# Designing a minibinder against a HesB-like selenoprotein

A site that mixes exposed backbone with greasy side chains poses two chemical problems at once. Backbone groups need hydrogen-bond partners to replace the water they lose, while nonpolar surfaces need side chains of matching shape. The target here, a HesB-like selenoprotein from Clostridiaceae, presents such a site, where β-strands lie beside a helix.

Target sequence: METLKKELLAMSDAAYEEFVQFLRSNQVEKNNIRITLAGYACSGPRFGLMVDDKKDGDMETVIKDLTFYIESNLYDEFEGFQILSTEENLGQGMVLRPNKVVESDCGTCSSCG

Starting binder, 84 residues: SPYRHELVREESVTLKSGRKIRVEVWARRDGDVWRLLFFIYPEGLSPSMALEVGSEKVRDPSEETLDRAVERAVEEYRRHILGQ

Predicted starting complex, target first:
């Protein structure tokens, strides 16, 4: 049976294979990956990947040999993630993107006015 | 937004292996100090994704402090990601 967190992270078989190749070509041999948020740039949110162990408050999903950890607050904000292969991203390289696009953190326009 | 960091430094660095990486340092005020985040974009069959390799608290993100932060980010990448 699937876990309750099946929409936490989605990736096709092609994306999975490309992602594993990315990890191994960068000498990342561990399979426990955390998705993080640096912050927002003008172009939107910037996410990162790190090798990490499970922490309290993490949501977890397993895709084949990889285990992903995502802090619950991050899931609350972005409602999950996708990793797309280079081909799926129209030849522009692999990408990690959120399911929910947050154009602005509500209220920021009022502070500008 | 509670996650409003500024990108304060971006550099290309060539490692001893000849591999090129792009280093980003992001900064956010955190009370009386600043928090720096270190992002690395590996080159090669490179995805457009960053590896977060570390963070550091500093009193003032002066240009000299940011120069050292880039060096530390590269060191963290080598140690934590490349196992060197």
């Amino acid at each position: 049976m699937e876990t309750l967190k099946k929409e936490l992270l989605a990736m096709s078989d092609a994306a999975y294979e490309e992602f594993v190749q990315f990890l191994r070509s960068n000498q990342v041999e561990k399979n426990n990956i955390r998705i993080t948020l640096a912050g927002y740039a003008c172009s939107g949110p910037r996410f990162g990947l790190m090798v990490d162990d499970k922490k309290d408050g993490d949501m977890e999903t397993v895709i084949k040999d990889l285990t992903f950890y995502i802090e619950s607050n991050l899931y609350d904000e972005f409602e999950g993630f996708q990793i797309l292969s280079t081909e799926e991203n129209l030849g522009q390289g692999m990408v990690l993107r959120p399911n929910k696009v947050v154009e602005s953190d509500c209220g920021t326009c009022s502070s500008c006015g | 937004s509670p996650y409003r960091h500024e990108l304060v430094r971006e550099e290309s660095v060539t490692l001893k292996s000849g591999r090129k990486i792009r280093v980003e340092v992001w900064a956010r005020r955190d009370g009386d100090v600043w928090r720096l985040l270190f992002f690395i974009y590996p080159e090669g069959l490179s995805p457009s994704m960053a590896l977060e390799v570390g963070s550091e608290k500093v009193r003032d993100p002066s240009e000299e402090t940011l120069d050292r932060a880039v060096e530390r980010a590269v060191e963290e990448y080598r140690r934590h990601i490349l196992g060197q």

All structures and outcomes are computed by a predictive model, not measured in an experiment.

In the starting design, the binder's fourth strand pairs with the target backbone at L49, and binder M49 and L51 meet a nonpolar patch that includes target F19, F22 and L49. Binder W26, L37 and F39 gather around target A38, while binder E24 forms a salt bridge with target R46. Each mutant is made from, and compared with, the best design so far, called the incumbent. Replacements are always in the binder.

## Y3I + E52W

Binder Y3 grazes target A38 and G39, while E52 hydrogen-bonds to target T36 and pairs with the L49 backbone. Predicted affinity decreases. The pose shifts, I3 finds no steady partner, and W52 keeps neither hydrogen bond. Tryptophan may be too bulky for this polar spot, although either replacement could contribute.

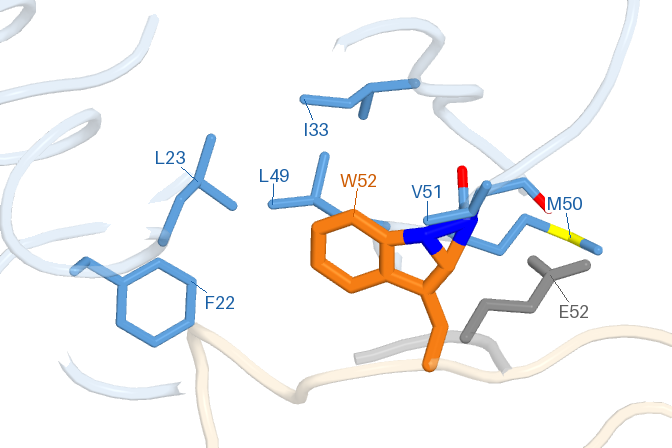
E52W near target L49 and M50, with the old binder overlaid on the new pose (old side chain gray, new orange, target residues blue). Only one of the repeated predictions is pictured each time, with dashes for its possible hydrogen bonds; the text counts only contacts that most of the models share.

## H5F + P47K + A50P

Binder H5 hydrogen-bonds to the backbone of target A38, P47 has no steady contact, and A50 pairs with target L49. The calculation disfavors this mutant. F5 trades the hydrogen bond for packing, and K47 finds no partner. P50 keeps its backbone bond and presses on target F47 and G48, which binder F39 no longer touches. Proline may be crowding F39 out.

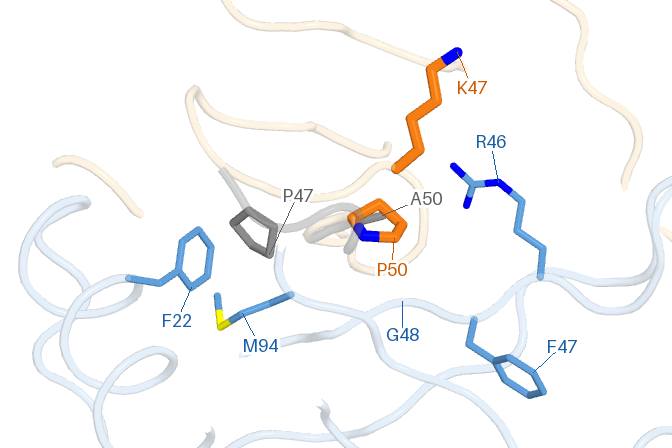
A50P and P47K near target R46, F47 and G48.

## G83K

Binder G83, in the helix, makes no steady target contact. With lysine there, predicted affinity increases, and G83K is carried forward. K83 only brushes target Q27, while binder M49 gains contact with target F22. Lysine suits a helix better than glycine does, so the benefit may be indirect; its own contact explains little.

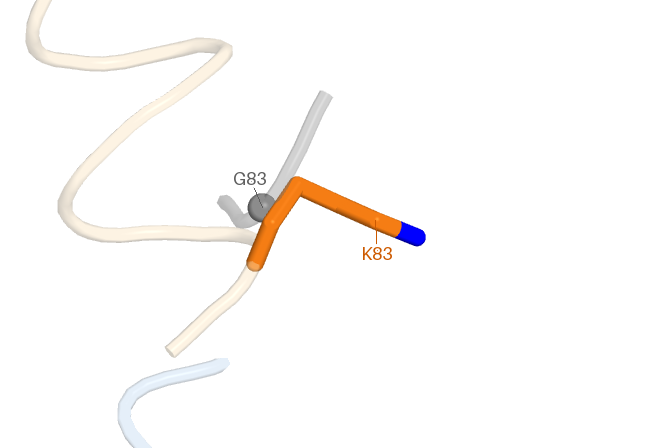
G83K, with no target residue close enough to be drawn.

## E52L + Y77H

Binder E52 hydrogen-bonds to target T36, and Y77 to target N26. Predicted affinity falls steeply, and the model cannot place the binder with confidence. Leucine has no side-chain hydrogen-bonding group, and histidine is shorter than tyrosine, so both polar links may be lost. Their shares cannot be separated.

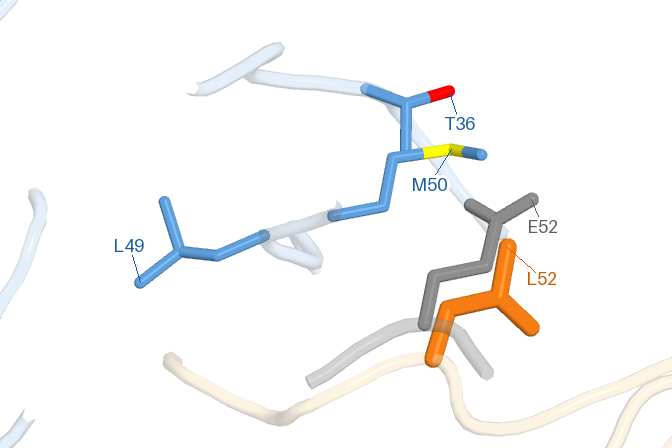
E52L with target T36, L49 and M50.

## S46D + L51Q

Binder S46 has no steady partner, whereas L51 rests against target F22 and N26. This pair is strongly disfavored by the calculation. D46 reaches target V95, but Q51 only skims V28 and L49, and binder Y77 loses its bond to target N26. A polar amide is probably a poor substitute for leucine against an aromatic ring.

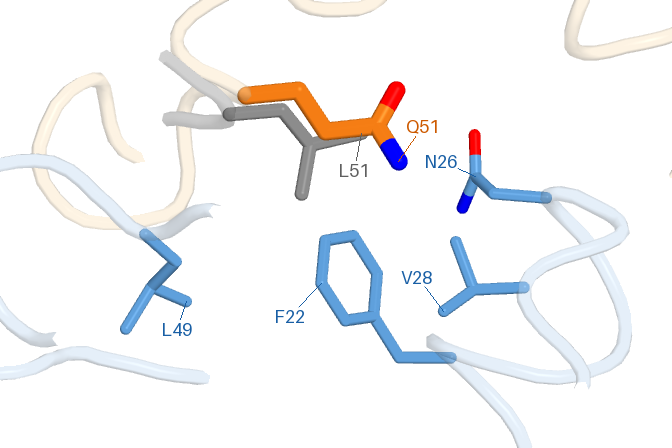
L51Q among target F22, N26, V28 and L49.

## R4I + W26E + P42N

Binder R4 lies against target Y40, W26 covers target A38 through Y40 and R46, and P42 touches target F22 and N26. The result is a large decrease in predicted affinity. E26 forms a salt bridge with target R46 and N42 a hydrogen bond with N26, but I4 loses contact and binder F39 leaves target F47 and G48. The new polar bonds apparently cannot repay the lost packing.

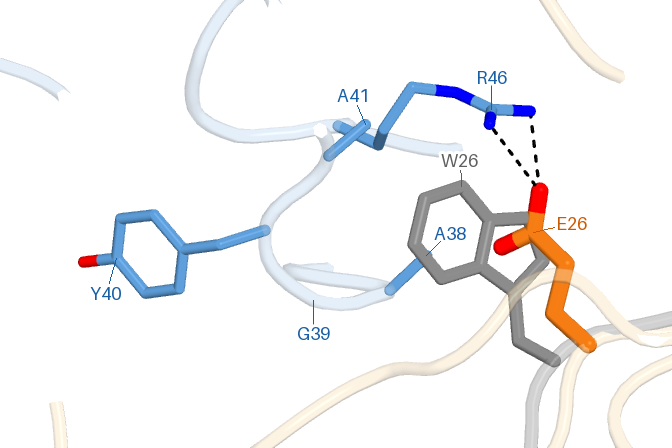
W26E beside target A38, G39, Y40 and R46.

## M49V + A50P

Binder M49 reaches among target F19, F22, L49 and M94 through L96, and A50 pairs with the target strand. Predicted affinity drops sharply, with no reliable binding arrangement. Valine is probably too short to fill methionine's space, while proline lacks the backbone NH of an ordinary strand residue. Either could be responsible.

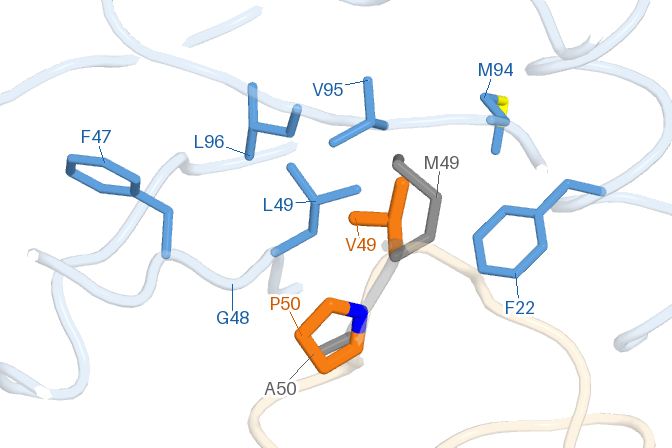
M49V and A50P near target F22, F47, L49 and M94.

## P42L + M49A + L82Y

Binder P42 touches target F22 and N26, M49 fills the nonpolar patch, and L82 grazes target N26 and Q27. The calculation heavily disfavors the mutant and leaves its position uncertain. Alanine would leave most of methionine's space empty, a plausible cause, but the accompanying replacements prevent a firm assignment.

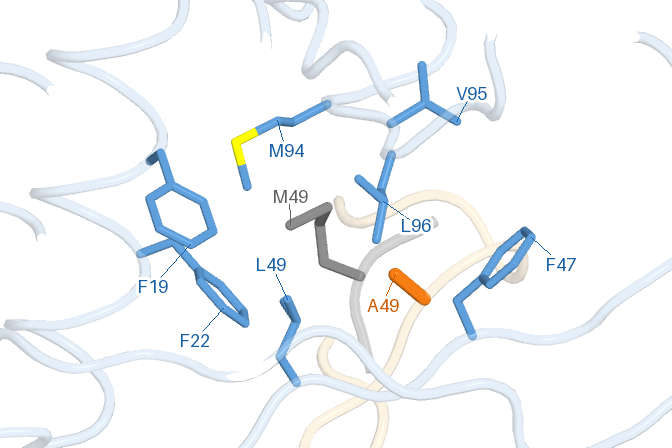
M49A among target F19, F22, L49 and M94.

## R4T + L51W + Y77Q

Binder R4 contacts target Y40, L51 meets target F22 and N26, and Y77 hydrogen-bonds to N26. Predicted affinity decreases greatly. W51 reaches target F22, L23, L49 and M50, but T4 and Q77 lose their partners, and binder L37, F39 and M49 each give up some packing. The larger ring may gain its contacts by displacing the rest of the interface.

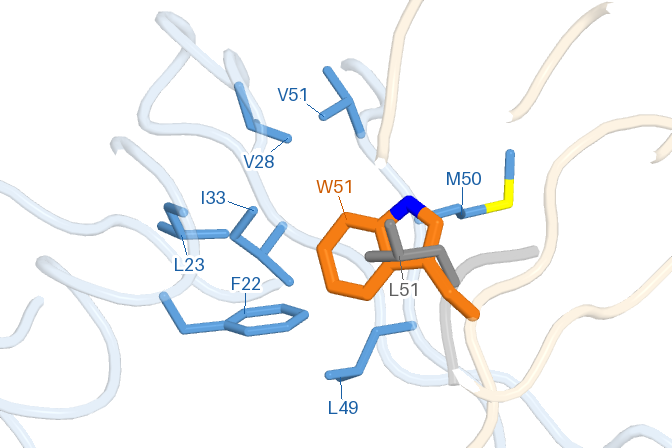
L51W among target F22, L23, L49 and M50.

## R19L + L51M + L82N

Binder R19 and L82 lightly touch target N26, L82 also brushes Q27, and L51 sits against target F22 and N26. This combination is strongly disfavored by the calculation. M51 keeps leucine's partners and adds V28, L19 loses contact, and N82 stays near Q27. Binder L37, F39 and P42 all lose packing, but the local changes do not clearly explain so large a penalty.

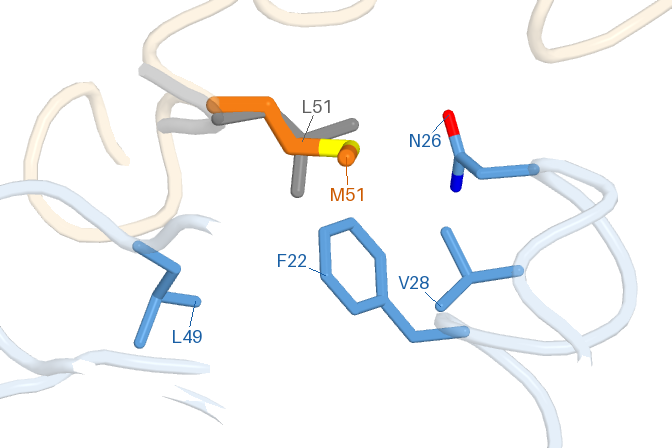
L51M beside target F22, N26 and V28.

## P47D + S48N

In the loop before the binder's fourth strand, P47 skims target R46 and S48 skims target M94 through L96. The calculation favors this mutant, which becomes the incumbent.

D47 makes a hydrogen bond involving backbone with target R46. N48 pairs backbone to backbone with target F47 and also bonds to the L96 backbone. Binder G44 and L45 now engage target M94, although M49 loses target F19 and F22. Removing proline frees a backbone NH, and asparagine offers a polar amide, so together they plausibly seat the loop against the target's exposed backbone.

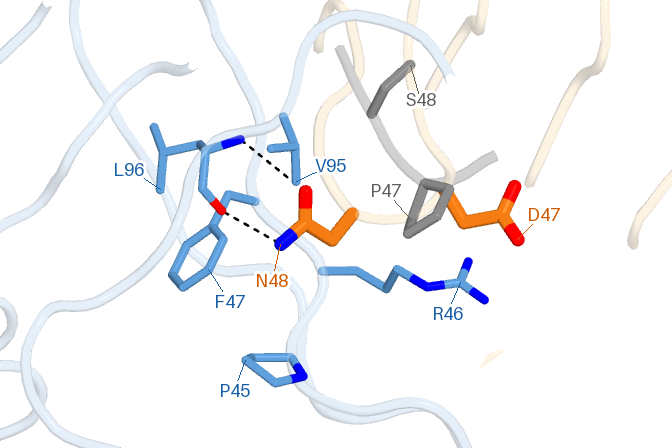
S48N and P47D near target R46, F47 and L96, with the old binder overlaid on the new pose.

## L37Q + A50V

Binder L37 contacts target A38, and A50 now pairs with both target F47 and L49. A steep fall in predicted affinity follows. Q37 leaves A38 and only grazes target L37. V50 keeps its backbone bonds and touches target R46, but binder W26 and H5 lose contacts with A38, and R4 with target Y40. Added polarity at 37, added bulk at 50, or both may pry this region apart.

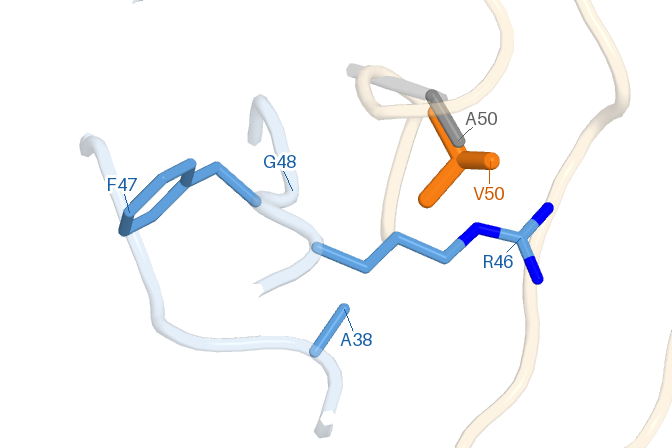
A50V near target A38, R46, F47 and G48.

## A50G

Binder A50 bonds to target F47 and L49 through its backbone, which glycine could also do. Predicted affinity decreases. The bonds survive, but binder L37 loses target A38, and F39 loses target R46 and F47. This single replacement shows that alanine matters, probably by supporting nearby packing and keeping the strand stiffer than glycine can.

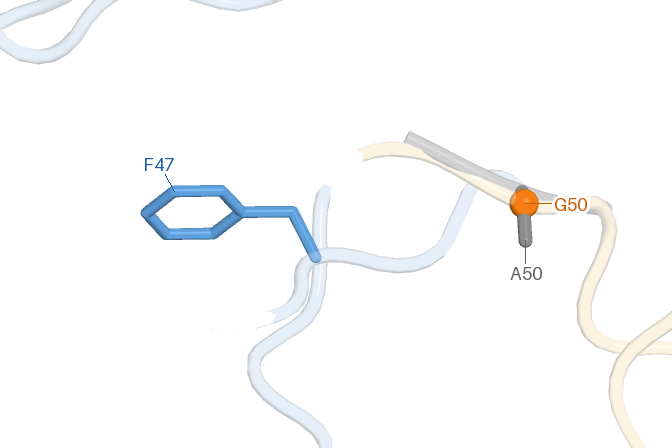
A50G beside target F47.

## R4Y + H5Y + S46G

Binder R4 touches target Y40 and forms a salt bridge with E77. H5 bonds to the backbone of target A38, while S46 bonds to that of M94 and touches V95. Predicted affinity increases, and all three replacements are carried forward.

Y4 spreads across target L37, G39 and Y40 and hydrogen-bonds to E77. Y5 and G46 retain only their backbone pairing, and binder M49 gains target I83. Tyrosine at 4 is an attractive explanation because it combines a broad ring with a polar tip, but no mutant isolates its effect.

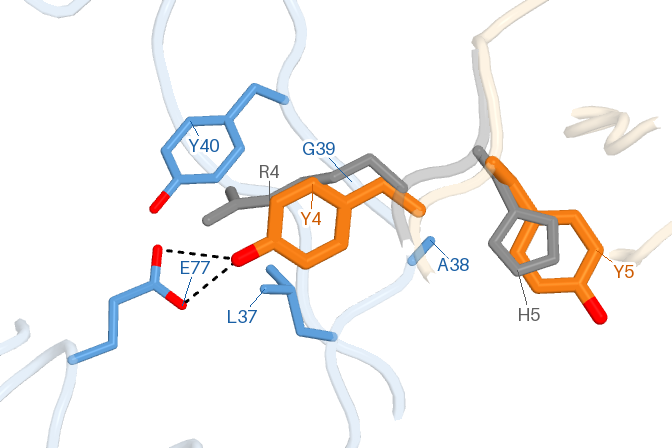
R4Y and H5Y near target L37, A38, G39, Y40 and E77.

## N48S

Binder N48 hydrogen-bonds to the backbones of target F47 and L96. Restoring serine is disfavored by the calculation. S48 makes neither bond here and only brushes target M94, while binder G44 and L45 lose their hold on that residue. Asparagine therefore contributes in its own right, perhaps because its longer side chain steadies the whole loop.

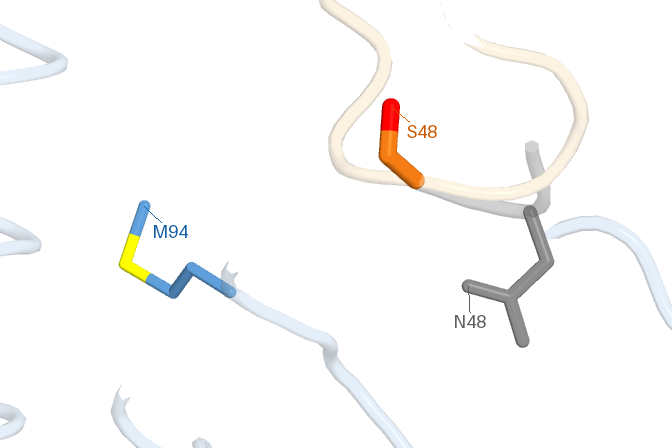
N48S near target M94, with the old binder overlaid on the new pose.

## Y5P + A50L

Binder Y5 pairs with the backbone of target A38, and A50 with target F47 and L49. Predicted affinity decreases sharply. P5, lacking an NH, loses its pairing. L50 keeps its bonds, but binder Y4 loses target G39 and E77, and W26 loses A38. Proline probably disturbs the N-terminal segment, and leucine may crowd the interface.

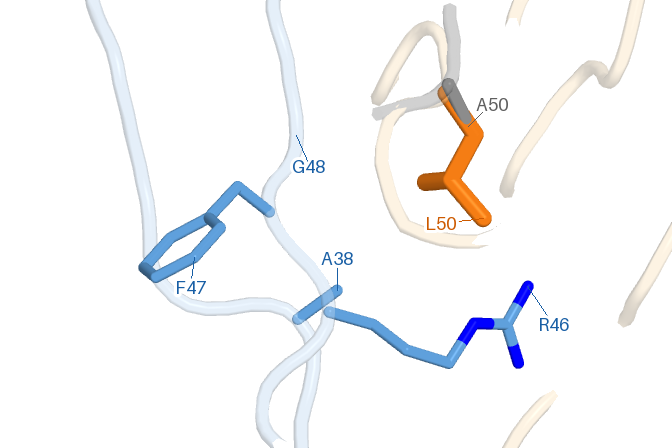
A50L near target A38, R46, F47 and G48.

## E11Q + A50G

Binder E11 has no steady target contact, while A50 pairs with the target strand. The calculation disfavors the pair. Q11 also stays clear of the target. G50 retains its bonds, but binder F39 loses target R46 and M49 loses target I83. Glycine is the likelier cause, given its earlier effect alone.

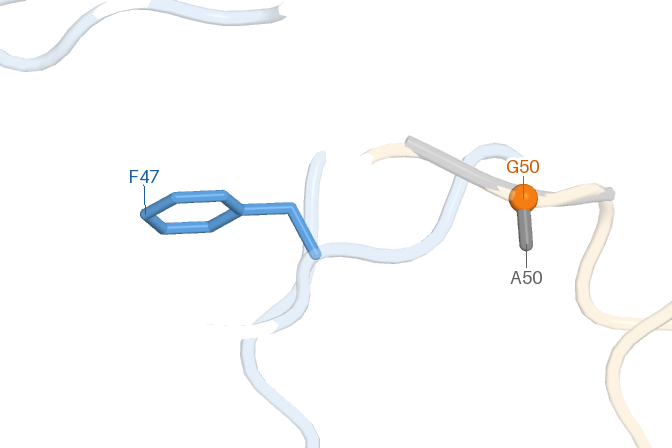
A50G next to target F47.

## Y5H + N48S + A50G

Binder Y5 bonds to target A38, N48 to target F47 and L96, and A50 to target F47 and L49. Predicted affinity shows a large decrease. All these hydrogen bonds persist, even with serine at 48, yet binder L37 and F39 lose packing as they did with A50G alone. The separate costs of N48S and A50G may be accumulating, and the share of Y5H is unknown. An intact set of hydrogen bonds does not guarantee an equally favored design.

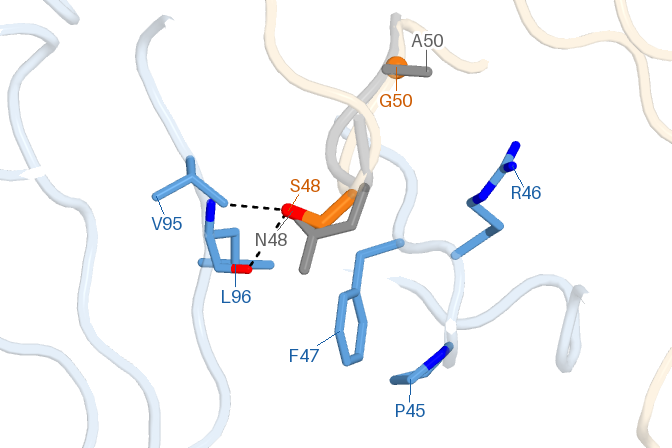
N48S and A50G near target R46, F47 and L96.

## What this target wants from a binder

The best design overall carries R4Y + H5Y + S46G + P47D + S48N + G83K. Its predicted affinity is far higher than that of the starting design, and its interface is modelled with confidence.

Final sequence: SPYYYELVREESVTLKSGRKIRVEVWARRDGDVWRLLFFIYPEGLGDNMALEVGSEKVRDPSEETLDRAVERAVEEYRRHILKQ

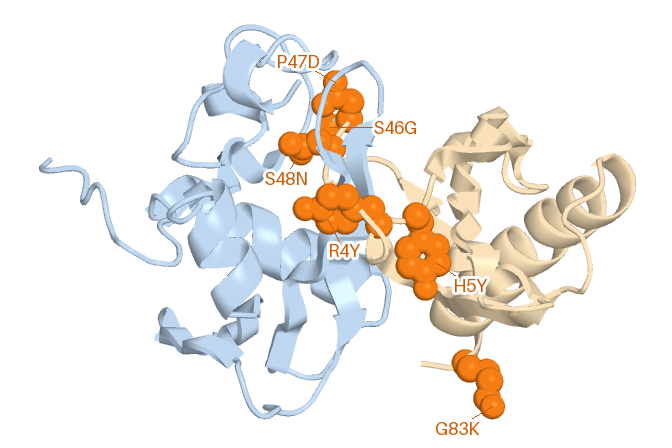
The final complex, with the target pale blue, the binder pale orange and side chains that differ from the start as orange spheres.

The predictions favor extensive backbone pairing: binder position 5 with target A38, 44 and 46 with M94, and 48, 50 and 52 with F47 and L49. The clearest side-chain preferences, each tested alone, are asparagine over serine at 48, alanine over glycine at 50, and lysine over glycine at the peripheral helix position 83.

The other preferences rest on combined replacements or on modelled contacts. The target's nonpolar patch appears to want a long, flexible methionine at binder position 49 and leucine at 51, with P42 and L45 against target F22. The surface around target A38 suits binder W26, L37 and F39, extended by a tyrosine at 4 that also reaches target E77. Polar partners complete the fit: binder E24 and D47 for target R46, E52 for target T36, and Y77 for target N26.

The predictions argue against shortening binder M49, putting polar residues at 26, 37 or 51, and putting nonpolar ones at 52. They also discourage proline at 5 or 50, and glycine or a larger side chain in place of A50. A new contact tends to be a poor bargain when it costs the packing around it.